A tyrosine sits midway along the helical site studied here, among phenylalanines and leucines, with charged side chains around the rim. The target is cingulin from Lactococcus chungangensis, possibly just one domain of it, and the binder is an 89-residue minibinder.

Target sequence: MVNRDKSADERFQYNVKIQHHEQQMDEFSHDFCRYLEQLSRTRDTLRRNFESEMSLREESRDRNAKYDSALEETQYHFRQRLRLFDEQLETGEHLRHKAMHQLDDEREQLLKERNSLPWE

Starting binder: MSKEELIKELEILIKMIQEFVISIVKKYSKDPEEVEELIEEIKGADPEEFVEFLKELAEEVYDDEGISFFRDFFKQMAKQLKEVIDQLQ

That tyrosine is target Y35, and the binder meets the site mainly with helices 1 and 4. All structures and outcomes here are model predictions, so experiments might show something different. Each mutant is made from, and compared with, the best design so far. Residues are the binder's unless marked as the target's.

## Mutant 1: F69R, Q80R

Loop residue F69 rests on target L95, K98 and A99, and Q80 in helix 4 on target F85. Two arginines are predicted to destabilize the complex greatly. No reliable pose emerges, perhaps because charge suits these largely nonpolar surroundings poorly.

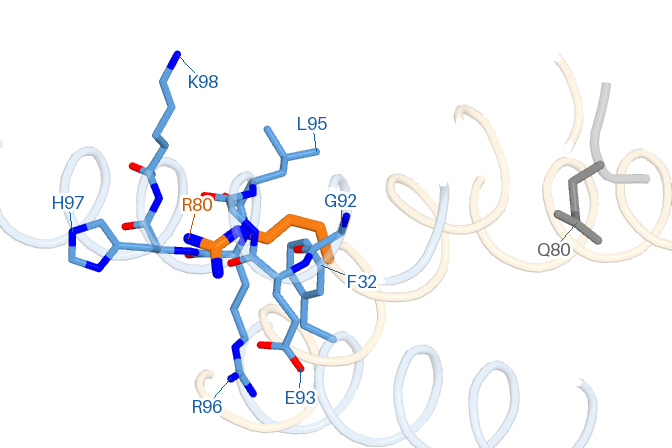
Q80R overlaid on the earlier pose, with target F32, G92 and L95; old side chains are gray, new ones orange and target residues blue. Each close-up shows one of several predicted models, with close polar atoms joined by dashes; only those that persist from model to model count as bonds in the text.

## Mutant 2: E5G, F70K

E5 in helix 1 forms a salt bridge with target R48, and loop residue F70 touches target L95. The mutant is inferior by the score. The binder sits differently, G5 grazes target R81, and K70 finds no stable partner. Either lost contact could be responsible.

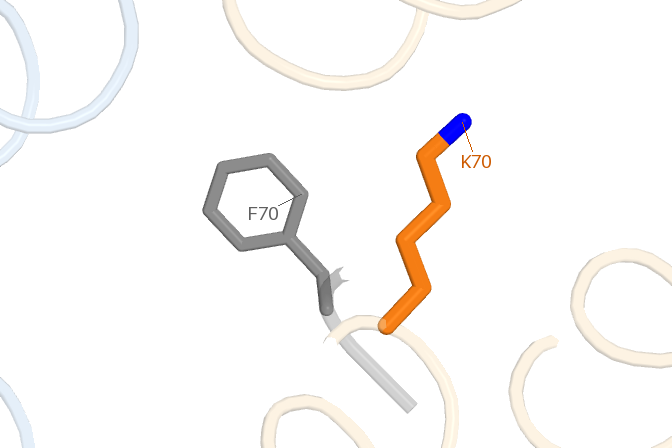
F70K with the old binder overlaid on the new pose; no target residue is near enough to draw.

## Mutant 3: I24V, Q76A, V84I

I24 in helix 1 touches target F28. In helix 4, Q76 hydrogen-bonds to target Q88 and T91, and V84 grazes target F85. The trio is expected to reduce affinity. I84 reaches target L84, but V24 disengages, A76 cannot keep the hydrogen bonds, and the binder's N-terminal end loses contacts. The blame cannot be divided.

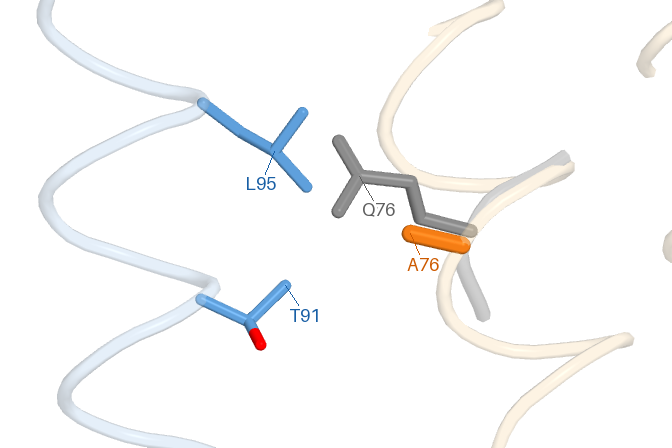
Q76A with target T91 and L95, the old binder overlaid on the new pose.

## Mutant 4: F69H, F70P, Q87W

Both loop phenylalanines lie against target L95, while Q87 in helix 4 touches target R81. This combination is predicted to destabilize the complex. P70 still meets target L95 and W87 adds target L46, but H69 has no lasting contact. Thinner nonpolar cover from the loop may outweigh the gain.

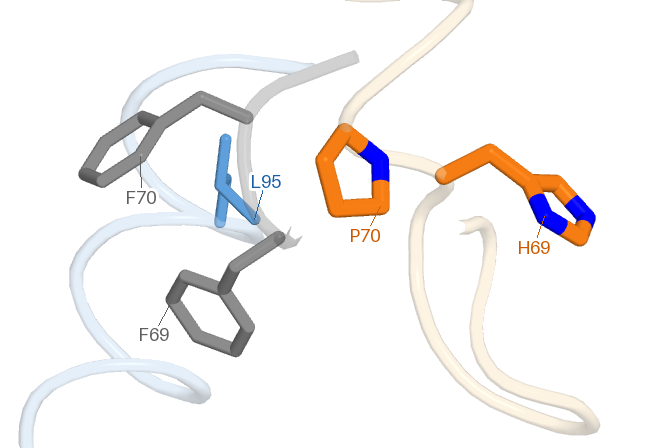
F69H and F70P with target L95, the old binder overlaid on the new pose.

## Mutant 5: M16I, F73L, Q80R

M16 in helix 1 touches target R34 and Q38, F73 in helix 4 spans target Y35, Q88, G92 and L95, and Q80 meets target F85. Affinity is expected to fall. The pose shifts: I16 reaches target Y35 and L39, L73 touches only target F32 and L95, and R80 leaves target F85. Leucine may be too small to replace the ring.

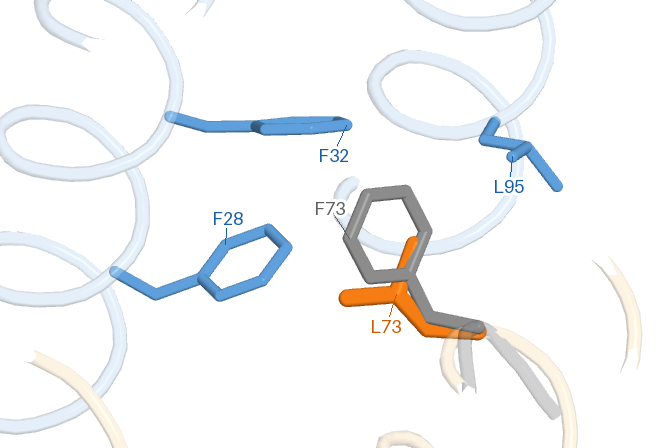
F73L with target F28, F32 and L95, the old binder overlaid on the new pose.

## Mutant 6: E19P, K27H, Y28V

In helix 1, E19 pairs with target R34, and K27 hydrogen-bonds to target H21 and Q24. K27 and Y28 both touch target F28 and L103. The result is far inferior by the score, with no dependable pose. Proline, which disrupts helices, is a plausible culprit.

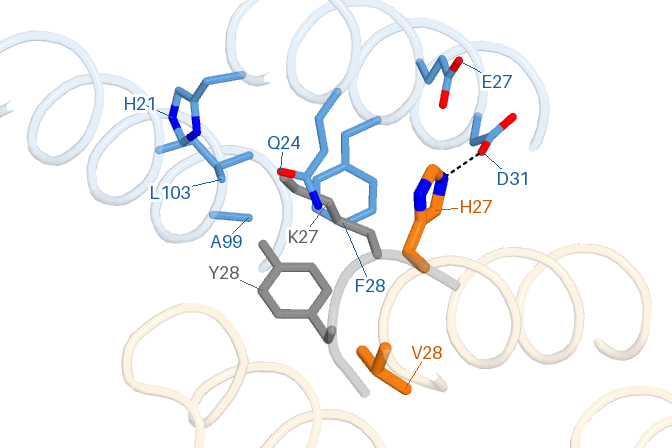
K27H and Y28V with target H21, Q24, F28 and L103.

## Mutant 7: E5K, K27F, F69Y

These mutations replace E5's salt bridge to target R48, K27's hydrogen bonds, and the F69 ring against target L95. Predicted affinity is essentially unchanged. K5 puts a like charge near target R48, F27 lies on target Q24, F28 and L103, and Y69 keeps target L95 and K98. The lost polar bonds seem dispensable, unless effects cancel.

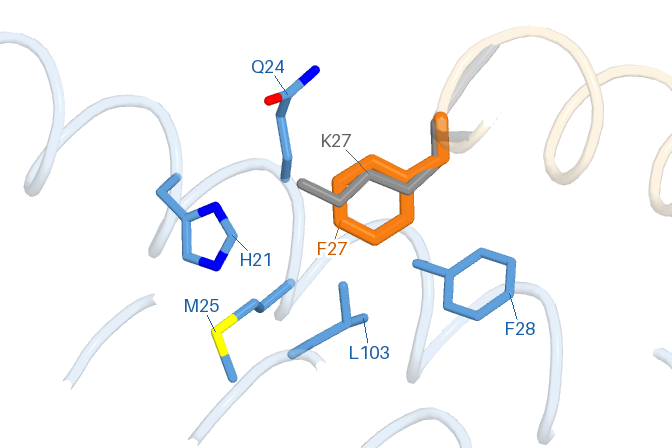
K27F with target H21, Q24, F28 and L103.

## Mutant 8: K27V, F69Q

K27 reaches target H21, Q24, F28 and L103, and F69 covers target L95, K98 and A99. The pair is predicted to stabilize the complex, and this becomes the best design so far. V27 touches target F28, while Q69 keeps target L95 and hydrogen-bonds to target Q102. A neutral amide may suit this partly polar edge, though neither mutation is tested alone.

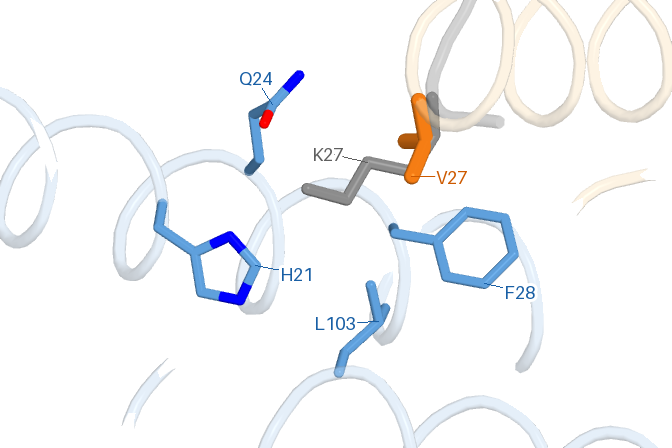
K27V with target H21, Q24, F28 and L103.

## Mutant 9: S2T, F73S

S2, at the N-terminus, only grazes target N49, whereas F73 contacts target Y35, Q88, T91, G92 and L95. A large reduction in affinity is expected. T2 has no steady partner, and S73 offers just a hydrogen bond to target Q88. Losing the ring's broad packing is the likely cause.

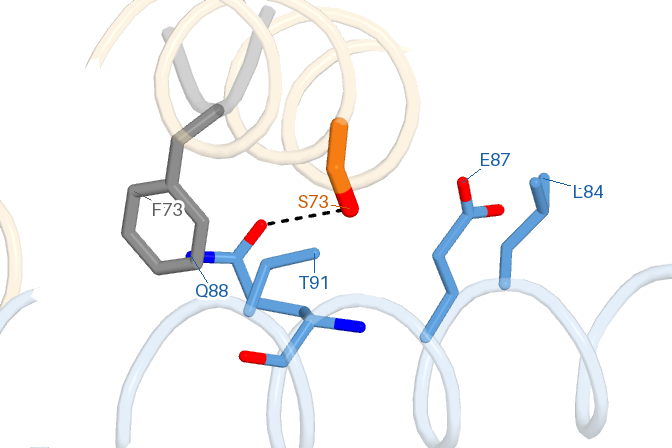
F73S with target L84, E87, Q88 and T91, the old binder overlaid on the new pose.

## Mutant 10: M1E, F20Y

M1 lies on target T45, R48 and N49, and F20 in helix 1 nestles among target F28, D31, F32 and Y35. The mutations are predicted to destabilize the complex severely. E1 disengages, and Y20 keeps the aromatic neighbours but loses target D31. Its hydroxyl may be hard to accommodate there.

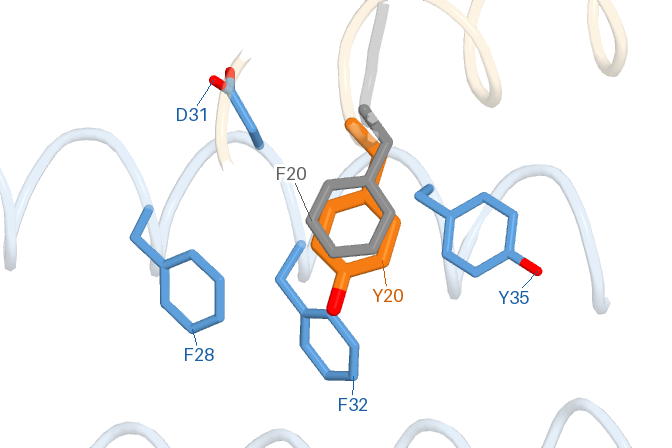
F20Y with target F28, D31, F32 and Y35.

## Mutant 11: I12V, S23V, Q69R

In helix 1, I12 touches target Q38 and S23 hydrogen-bonds to target D31, while Q69 bonds to target Q102. By the score, this mutant is greatly inferior, and its placement is uncertain. V23 cannot bond to the aspartate, and R69 might be repelled by target K98.

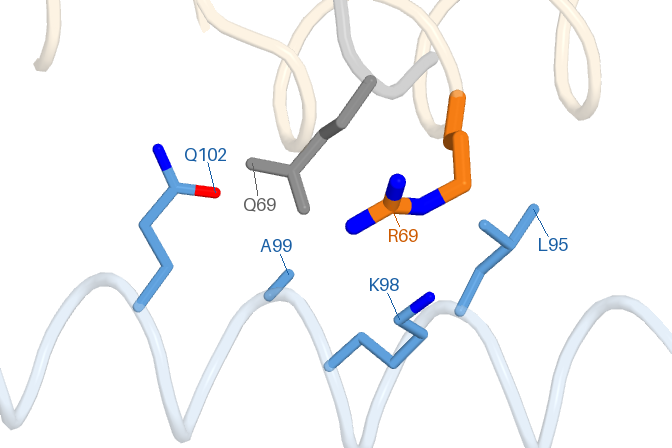
Q69R with target L95, K98, A99 and Q102.

## Mutant 12: I12G, F20L, E83I

I12 rests on target Q38, F20 sits among the target's aromatic rings, and E83 in helix 4 pairs with target R81. These changes are expected to reduce affinity. G12 and I83 make no lasting contact, and L20 no longer reaches target F28. All three losses may contribute.

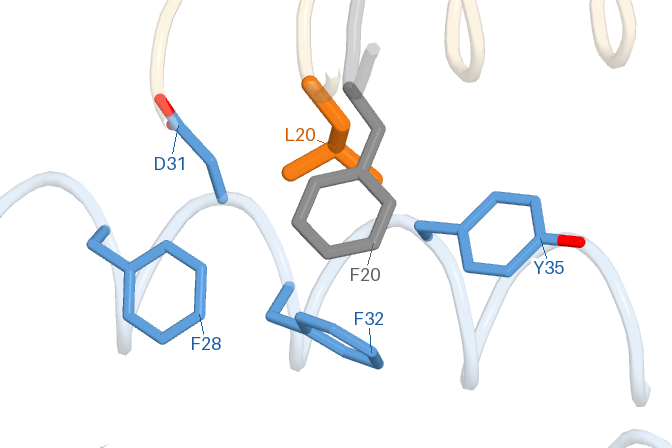
F20L with target F28, D31, F32 and Y35.

## Mutant 13: F20Y, Q69D

F20 faces target F28, D31, F32 and Y35, and Q69 meets target L95 and Q102. Strong destabilization is predicted, with no trustworthy pose. This second setback involving Y20 adds suspicion about its hydroxyl, though a charge beside target L95 could also be costly.

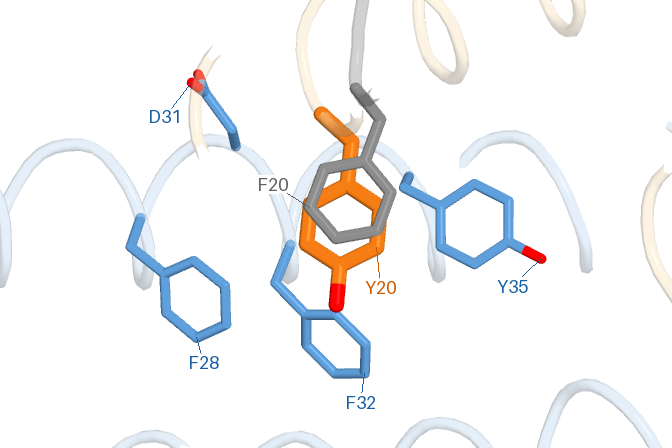
F20Y among target F28, D31, F32 and Y35.

## Mutant 14: E19Q, F70V

E19 holds its salt bridge to target R34, and F70 now touches target F28, F32 and L95. Affinity is expected to drop sharply, and the binder cannot be placed reliably. Valine may be too short to span that patch, although the lost charge at 19 may also matter.

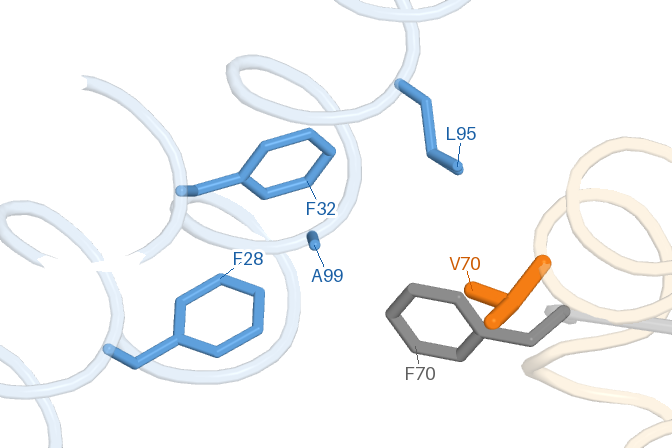
F70V with target F28, F32, L95 and A99.

## Mutant 15: M1S, Q76G

M1 touches target T45, R48 and N49, while Q76 now only skims target E87, Q88 and T91. The mutant is about equal by the score. S1 disengages and G76 grazes target Q88, but S2 gains a hydrogen bond to target N49. Neither original side chain appears essential.

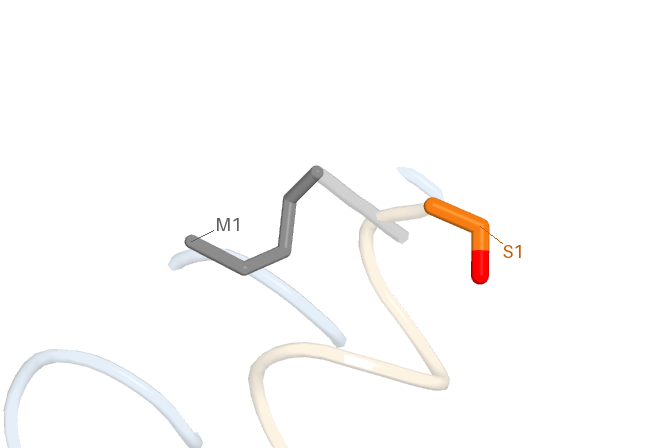
M1S with the old binder overlaid on the new pose; no target residue is near enough to draw.

## Mutant 16: L13M, I24V, Q80Y

L13 in helix 1 contacts target Q38, L39, T42 and F85, and I24 grazes target F28. Q80 touches target F85 and hydrogen-bonds to target Y35. Predicted stability barely moves. M13 keeps only target F85, V24 meets target F28, and Y80 covers target R81, L84 and F85. Gains and losses may balance.

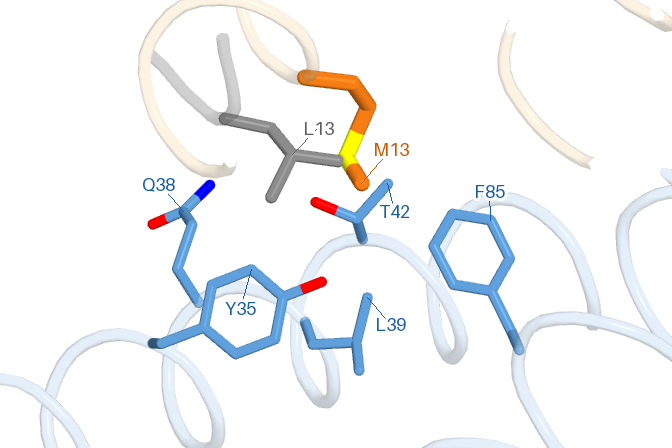
L13M with target Y35, Q38, L39, T42 and F85.

## Mutant 17: S23R, Y28F, Q80L

S23 hydrogen-bonds to target D31, Y28 touches target F28, and Q80 sits by target Y35 and F85. Together the mutations are expected to enhance affinity, and all are kept. R23 forms salt bridges with target E27 and D31, binder F28 adds target A99 and L103, and L80 fits against target L39, F85 and Q88. Matched charges and wider nonpolar packing probably outweigh the loss of E19's salt bridge, but no single mutation can be credited.

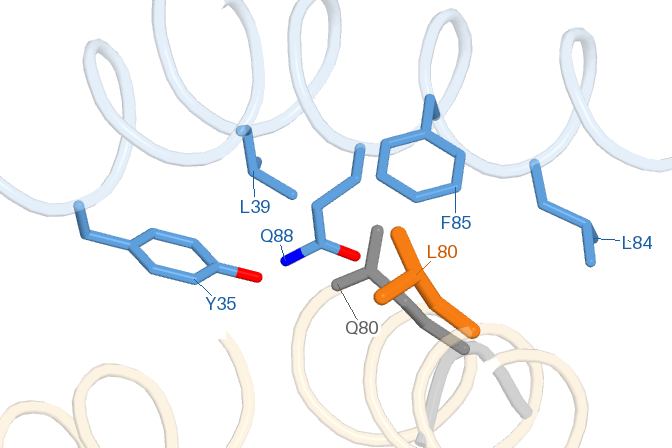
Q80L with target Y35, L39, L84, F85 and Q88.

## What this target wants

The best design overall is mutant 17, which carries S23R, K27V, Y28F, F69Q and Q80L and is superior to the start by the score.

Final binder: MSKEELIKELEILIKMIQEFVIRIVKVFSKDPEEVEELIEEIKGADPEEFVEFLKELAEEVYDDEGISQFRDFFKQMAKLLKEVIDQLQ

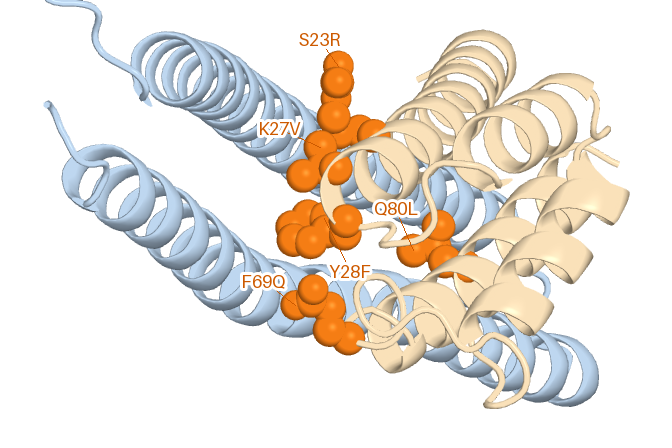
The final complex, with the target pale blue, the binder pale orange and the side chains that differ from the start as orange spheres.

The predictions favor a nonpolar core around target F28, F32, Y35 and L95, supplied by phenylalanines at binder positions 20, 70 and 73. Every mutant that replaces one of these fares worse, though always alongside other mutations. L13 and L80 extend the core toward target L39 and F85, while V27 and binder F28 cover target L103.

At the rim, the favored design uses complementary polar groups: arginine at 23 for target E27 and D31, neutral glutamine at 69 for target Q102, and glutamate at 83 for target R81. Positions 1 and 76 appear more forgiving. The predictions argue against smaller side chains at 20, 70 or 73, a hydroxyl on the ring at 20, charge at 69, arginine at 80, and proline within helix 1.